A tryptophan on a helix of the antibiotic biosynthesis monooxygenase from Actinomycetes lay among the hydrophobic side chains of the site where a nanobody was modelled. All structures and binding outcomes described here came from computation, and none was measured.

Target sequence: MLVYLTITEADAAAVTDAYHRISTELAGTPGLLGNELLRGAGDSGAVLSEWESFAAFRTWEHGMAHRGATSPLRPYQDASRGKVFEVFEVAAAHRAPGAE

Starting nanobody, numbered sequentially along the chain: QVQLQESGGGLVQAGGSLRLSCAASGNISNFWAMGWYRQAPGKERELVASISFLDSTNYADSVKGRFTISRDNAKNTVYLQMNSLKPEDTAVYYCAALLGVPFGGSVWDPDVYDYWGQGTQVTVSS

The two are predicted to dock like this:
Amino acid sequence: MLVYLTITEADAAAVTDAYHRISTELAGTPGLLGNELLRGAGDSGAVLSEWESFAAFRTWEHGMAHRGATSPLRPYQDASRGKVFEVFEVAAAHRAPGAE
Amino acid sequence: QVQLQESGGGLVQAGGSLRLSCAASGNISNFWAMGWYRQAPGKERELVASISFLDSTNYADSVKGRFTISRDNAKNTVYLQMNSLKPEDTAVYYCAALLGVPFGGSVWDPDVYDYWGQGTQVTVSS
Repeated sequence: MLVYLTITEADAAAVTDAYHRISTELAGTPGLLGNELLRGAGDSGAVLSEWESFAAFRTWEHGMAHRGATSPLRPYQDASRGKVFEVFEVAAAHRAPGAE
Repeated sequence: QVQLQESGGGLVQAGGSLRLSCAASGNISNFWAMGWYRQAPGKERELVASISFLDSTNYADSVKGRFTISRDNAKNTVYLQMNSLKPEDTAVYYCAALLGVPFGGSVWDPDVYDYWGQGTQVTVSS
């Protein structure tokens, strides 16, 4: 899952702190392989989450709807594209040998 | 920038059925969730049903087994099928849309929704 963010210079520390809080809450979620906070050109940014399967992602999505605190990343989500998130299934992958 | 328009409300006798529609101006396949809330006079707005982009549904206990939420992405429309209606179901029904990822926010909390319709009156007479 890719979540689009707007990360201004003034917000960068706050967004990083929010990302770490969410990542701590997500730790140990079945099928979550990891996530990354990404910085792009200008004020663009994103969170990339990787899941071992679509079924694992669906199980997490279903459980999240019950309750929770206000998300600390919500203020920084970027809706300018008409969408704030996208979900992709990995169709093919190639990893560089000895990427160290 | 998303506009939501409810339709299908009206007056119906107890035990009857109605289907509410919520047409969106945006592409609803890009929304995290959509839902139906209702507000009776003198009461707070309460969640009736929600549906996520993965078709995960939630229902208030008071409507479970009687109401069904569904969506049609091609028509940018969410539906609420209301069966076995009771006078207690009398309220203004509001469509709501959540564009972003809630990340711990609850679809039960009206404050997480980004867009709201104007509402449609449902009146159930005995």

The tryptophan, W60, formed a greasy pocket with the target's M1, V3 and I22, and F103 of the nanobody's CDR3 sat in it. From CDR2, F53 and L54 covered target aromatics, while S52 and S56 hydrogen-bonded to the target's E61. Each step introduced several substitutions into the parent sequence, the best design up to that point.

The first step, F53->I, G100->T and S106->L, decreased predicted affinity. F53 had spanned the target's F57, F85 and V87, whereas the smaller isoleucine reached only F85. Threonine gained a hydrogen bond to the target's R74 and leucine merely grazed the surface, so the lost aromatic coverage was a plausible cost.

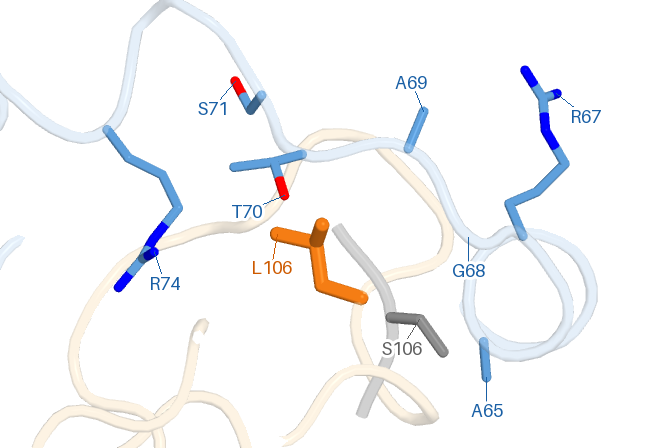
S106->L is shown near target R67, G68 and A69, with the old side chain gray, the new one orange and target residues blue. Dashes in these pictures mark polar contacts in a single prediction; the description keeps to bonds found in a majority of the models.

Predicted affinity also decreased with W32->F, L98->V, F103->L and V107->I. The smaller side chains at 32 (in CDR1) and 103 both lost the target's M1, and isoleucine lost its A65. The nanobody's G104 and G105 gave up backbone hydrogen bonds to target A69, suggesting a less well seated CDR3.

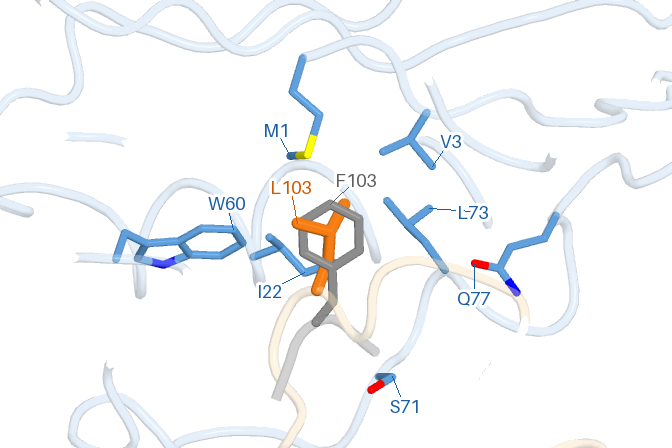
F103->L is shown with target M1, V3, I22 and W60.

F53->D, L99->R, F103->H and V112->L together brought a large decrease in predicted affinity. The complex could not be modelled reliably, so the new contacts were unknown. Replacing two phenylalanines on hydrophobic surfaces with polar groups probably carried a desolvation cost.

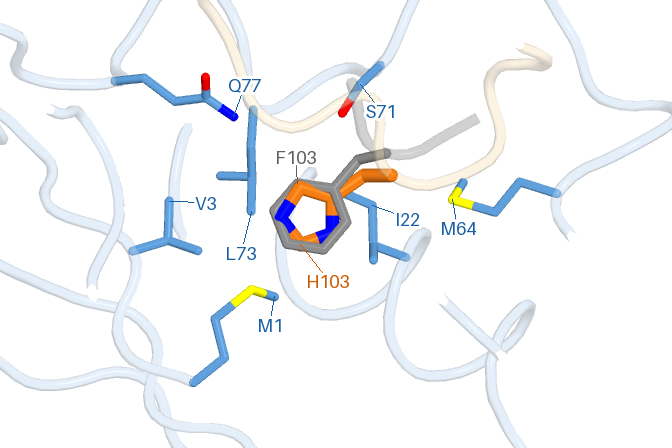
F103->H is shown with target M1, V3 and I22.

After F31->W, L54->I, S56->Y and F103->L, predicted affinity decreased sharply. Isoleucine lost the target's F54 and F57, and leucine lost its M1 and V3. Tyrosine traded the serine's bond to target E61 for one to the H62 backbone. Several anchors thus thinned at once.

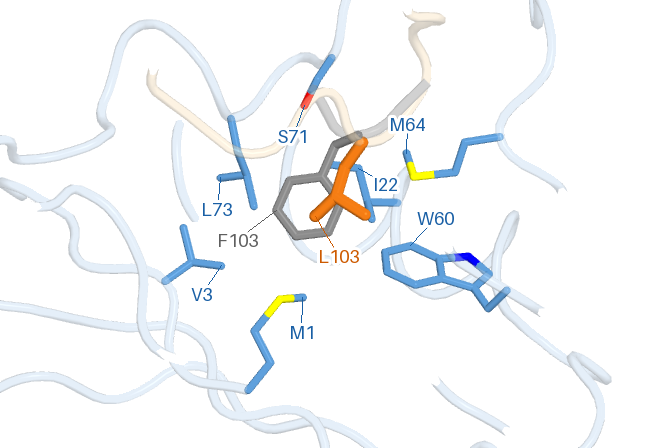
F103->L is shown with target V3, I22, W60 and S71.

The step combining P102->K, F103->L and D114->E left predicted affinity about level. Leucine still lay against the target's I22 and W60 and added L26, while lysine bonded to the backbone of target M64. The longer acid lost the salt bridge to target R74 without an evident net penalty.

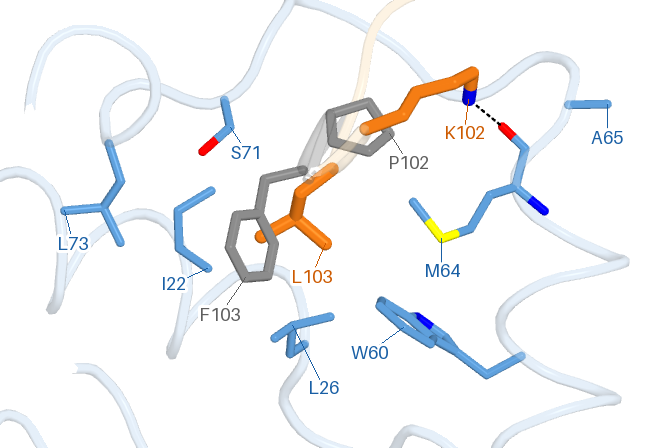
F103->L and P102->K are shown with target I22, L26, W60 and M64.

With L54->I, F103->L and D114->E, predicted affinity again held steady. This time isoleucine kept the target's F54, and glutamate kept the R74 salt bridge. Since L54->I and F103->L were tolerated here, their earlier large decrease presumably involved the accompanying F31->W or S56->Y.

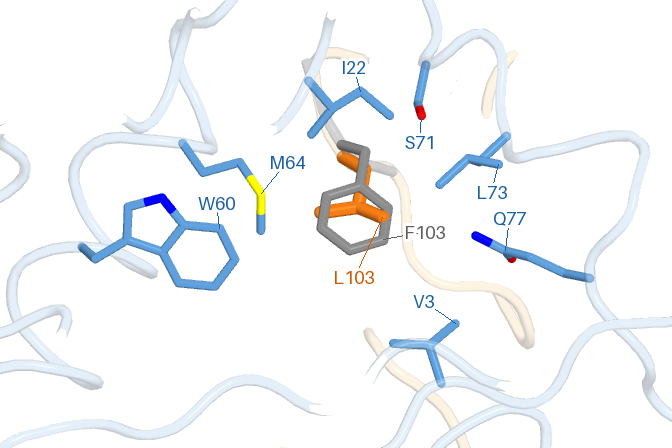
F103->L is shown with target W60 and S71.

A steep decrease in predicted affinity followed G100->F, W108->K and D114->Y, and no dependable binding mode emerged. Tyrosine removed the charge that had paired with the target's R74. Phenylalanine may also have crowded the space beside target Q77 and V84, where glycine had needed almost none.

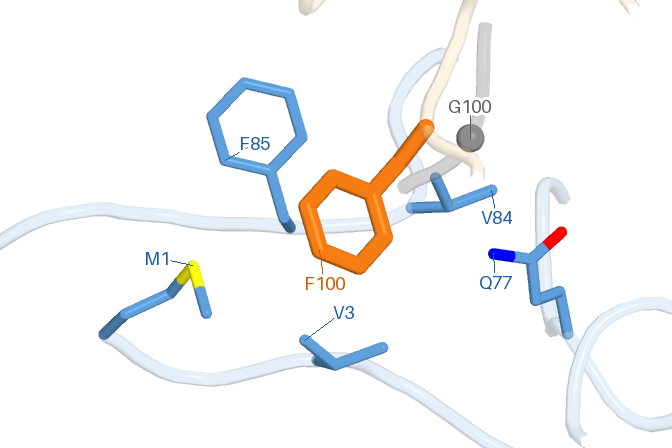
G100->F is shown with target Q77, V84 and F85.

W32->E, F103->W and S106->D made little difference to predicted affinity. Glutamate kept only the target's F85 from the broad footprint of W32. The new tryptophan, however, reached target L26, V47 and L73, and aspartate bonded to target H66. Gains and losses may have cancelled, and the pocket evidently had room for a larger ring.

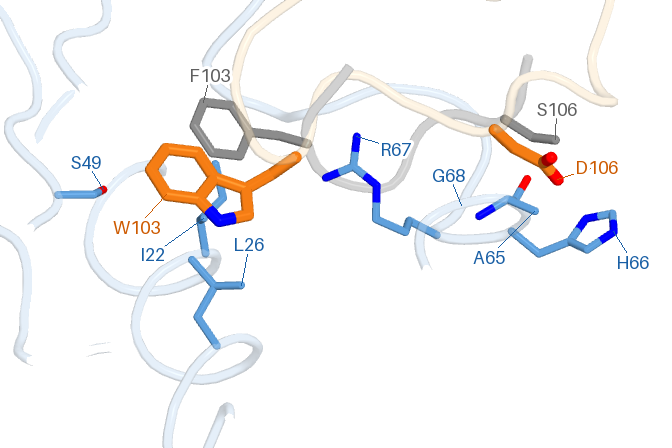
F103->W and S106->D are shown with target I22, L26 and H66.

For F53->L, S56->N, L98->I and L99->F, predicted affinity decreased greatly. The model gave no trustworthy placement, leaving the cause open. These modest chemical changes had nonetheless disturbed three contacts: F53 on the target's aromatics, S56 on its E61 and L99 on its V84.

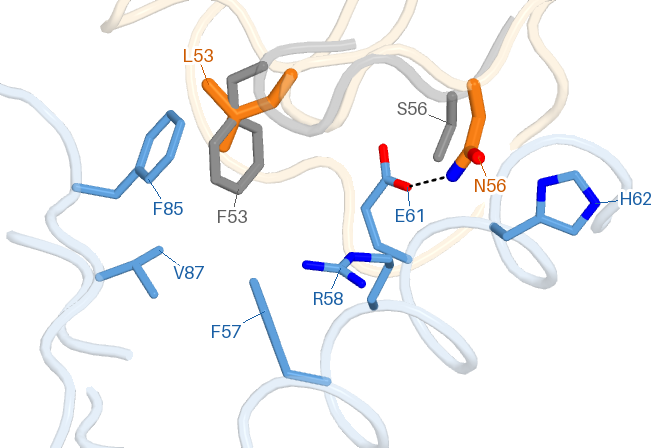
F53->L and S56->N are shown with target F57, E61, F85 and V87.

Predicted affinity was essentially unchanged by L99->R, G104->F, V107->P and W108->Y. Arginine preserved the contact with target V84, probably through its aliphatic stem. Phenylalanine replaced the glycine's backbone hydrogen bonds with packing against target I22, E25 and P72, while the nanobody's L54 and F103 each lost a backbone bond.

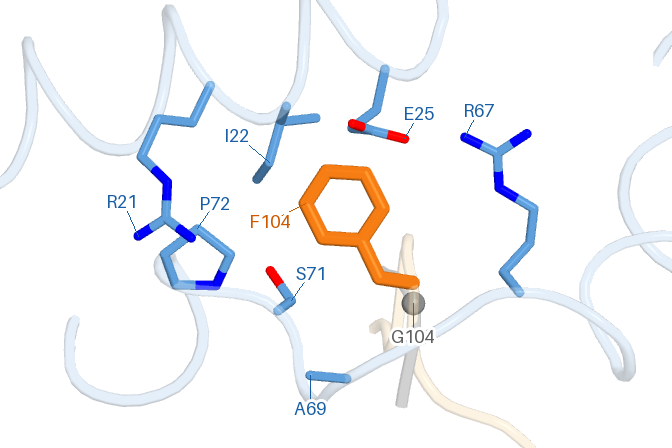
G104->F is shown with target I22, E25 and P72.

The next step, S52->P, L99->F and V107->L, produced a large decrease in predicted affinity and no credible complex. Proline lacked the hydroxyl that had bonded to the target's E61 and may have distorted CDR2. L99->F had now appeared in two such outcomes, though never alone.

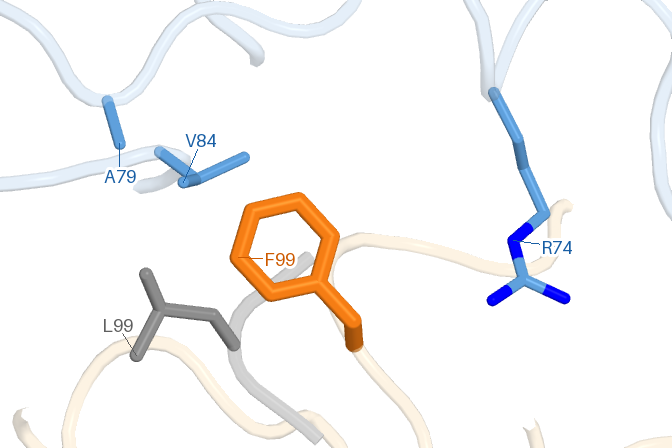
L99->F is shown with target R74, A79 and V84.

L54->W, S56->D, P102->D and G105->L neither increased nor decreased predicted affinity appreciably. The nanobody shifted, and the aspartates at 56 and 102 formed salt bridges with target R58 and R74, respectively. Tryptophan still covered the target's F54 and F57. These contacts may have offset the lost bonds from S52 to target E61 and from G105 to target A69.

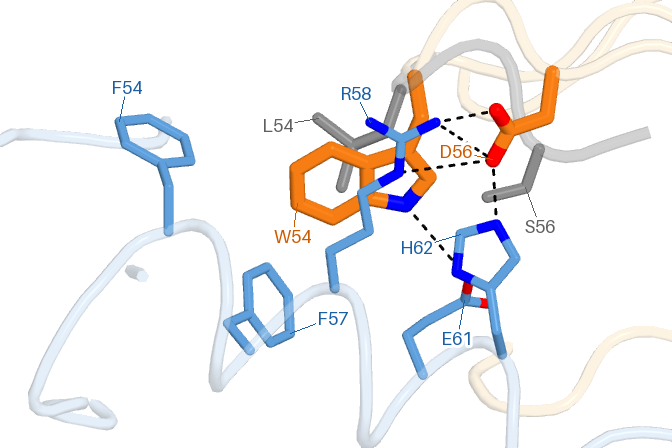
L54->W and S56->D are shown with target F54, F57, R58 and H62.

With S56->R, G104->F and V112->E, predicted affinity increased, and this design became the parent sequence. Phenylalanine spread over the target's R21, I22, E25, R67 and P72, a surface that glycine had no side chain to cover. Arginine lay along target E61 and H62. Glutamate met target T70 and bonded to the S71 backbone, while the backbones of the nanobody's D111 and Y113 engaged target R74. Because G104->F had earlier been part of a neutral step, the gain could be assigned only to the combination.

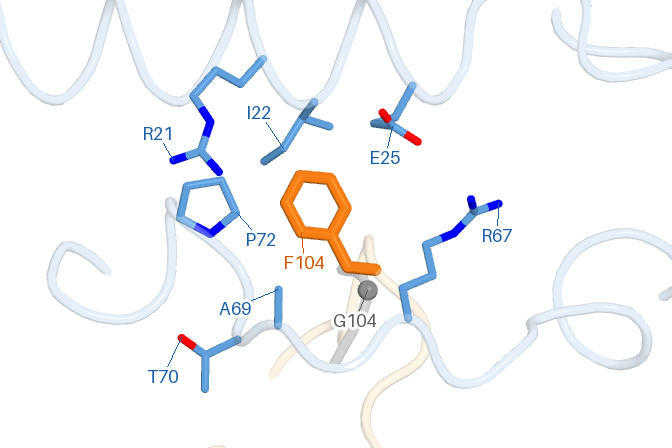
G104->F is shown with target R21, I22, E25, R67 and P72.

From this parent sequence, L54->H, S106->H, W108->S and Y113->Q decreased predicted affinity steeply. Histidine at 54 lost the target's F57 and E61, and glutamine lost the backbone bond to its R74. The bond from S52 to target E61 also vanished. A more polar residue may have suited the aromatic patch poorly.

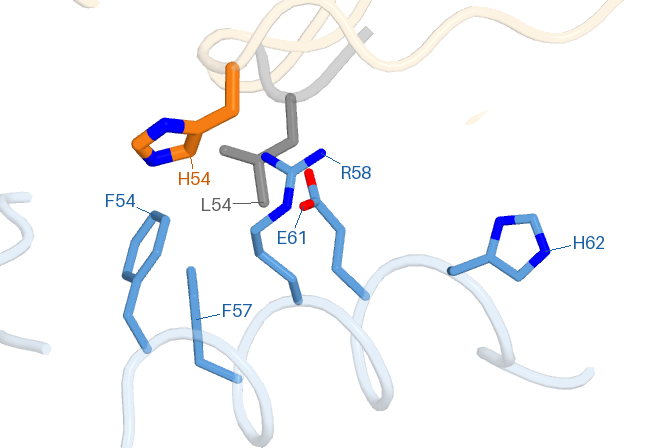
L54->H is shown with target F54, F57, R58 and E61.

Predicted affinity decreased under L54->V, F104->V and S106->Y. The short valines lost target F57 at position 54 and target R21 and P72 at position 104, and the nanobody's F103 came away from target W60. Tyrosine added hydrogen bonds to target E61, A65 and R67, which apparently did not repay the lost packing.

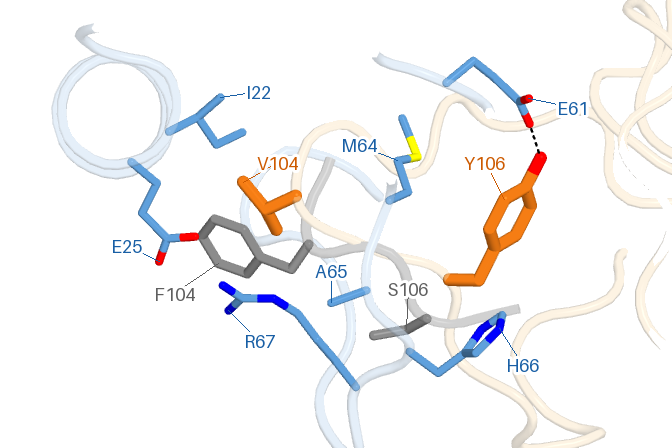
F104->V and S106->Y are shown with target I22, E25, E61 and R67.

F31->Y, R56->T, V101->L and P102->L increased predicted affinity, giving a new parent sequence. The CDR3 contacts rearranged: L101 took over the target's M64 from the proline, while L102 reached target V3, L73 and Q77 and made a backbone bond to S71. The nanobody's F103 gained target V47 and S49. Threonine restored a hydroxyl partner for target E61, and tyrosine only brushed the surface. Fuller occupation of the pocket was a likely contributor, although no substitution was tested separately.

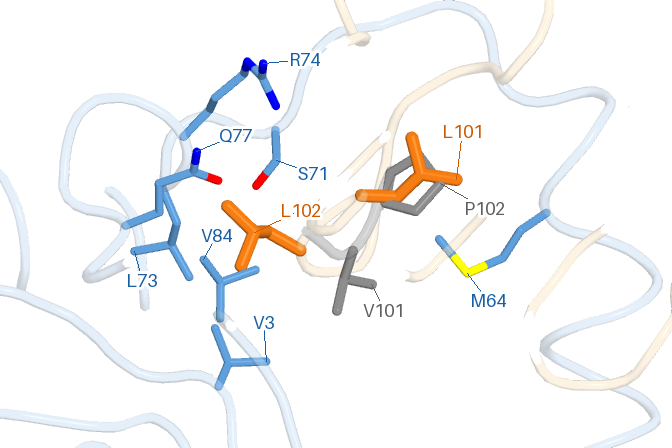
P102->L and V101->L are shown with target V3, M64, L73 and Q77, with the old nanobody laid onto the new pose.

Y31->R, G100->H and D109->T led to a large decrease in predicted affinity, with no reliable arrangement of the complex. All three original residues had made only marginal contact, so lost interactions explained little. Every replacement of G100 had accompanied a decrease, hinting that the loop needed glycine's small size or flexibility.

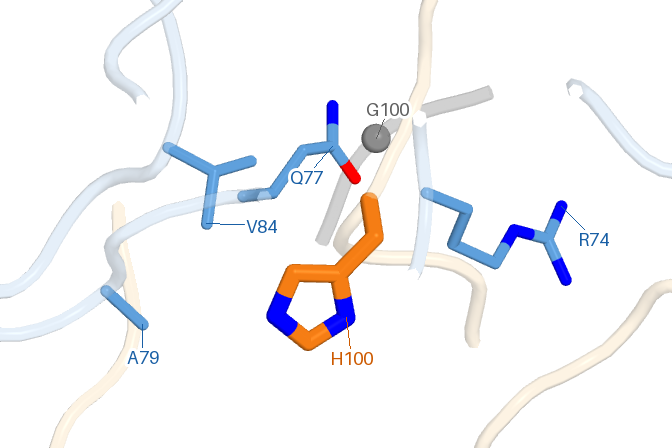
G100->H is shown with target R74, Q77 and V84.

The best design overall was the last parent sequence, which carried F31->Y, S56->T, V101->L, P102->L, G104->F and V112->E relative to the start. Its predicted affinity was far higher, and its interface was modelled with confidence.

Final nanobody: QVQLQESGGGLVQAGGSLRLSCAASGNISNYWAMGWYRQAPGKERELVASISFLDTTNYADSVKGRFTISRDNAKNTVYLQMNSLKPEDTAVYYCAALLGLLFFGSVWDPDEYDYWGQGTQVTVSS

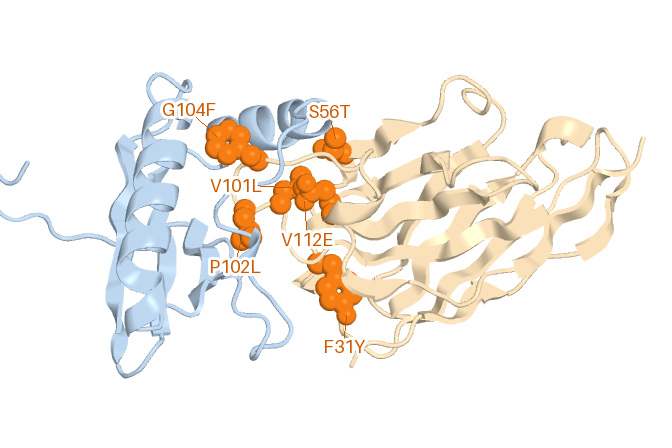
The whole final complex is shown with the target pale blue, the nanobody pale orange and the side chains that differ from the start as orange spheres.

The predictions favored a hydrophobic CDR3 tip: leucines at 101 and 102, F103 in the pocket around target W60, and F104 against target I22 and E25. Position 103 tolerated leucine or tryptophan in some combinations. Beside the tip, they favored W32 and F53 on the target's F85, and a sizeable hydrophobic residue at 54 over its F54 and F57. The polar rim was served by hydroxyls at 52 and 56 for target E61, and by acids at 112 and 114 for target R74.

Within the limits of grouped substitutions, the predictions argued against replacing F53 or G100, and against proline at 52, phenylalanine at 99, histidine at 54 or 103, and shrinking 54 and 104 to valine. New hydrogen bonds or salt bridges at the rim did not by themselves ensure an increase in predicted affinity, and both increases came with added packing by CDR3.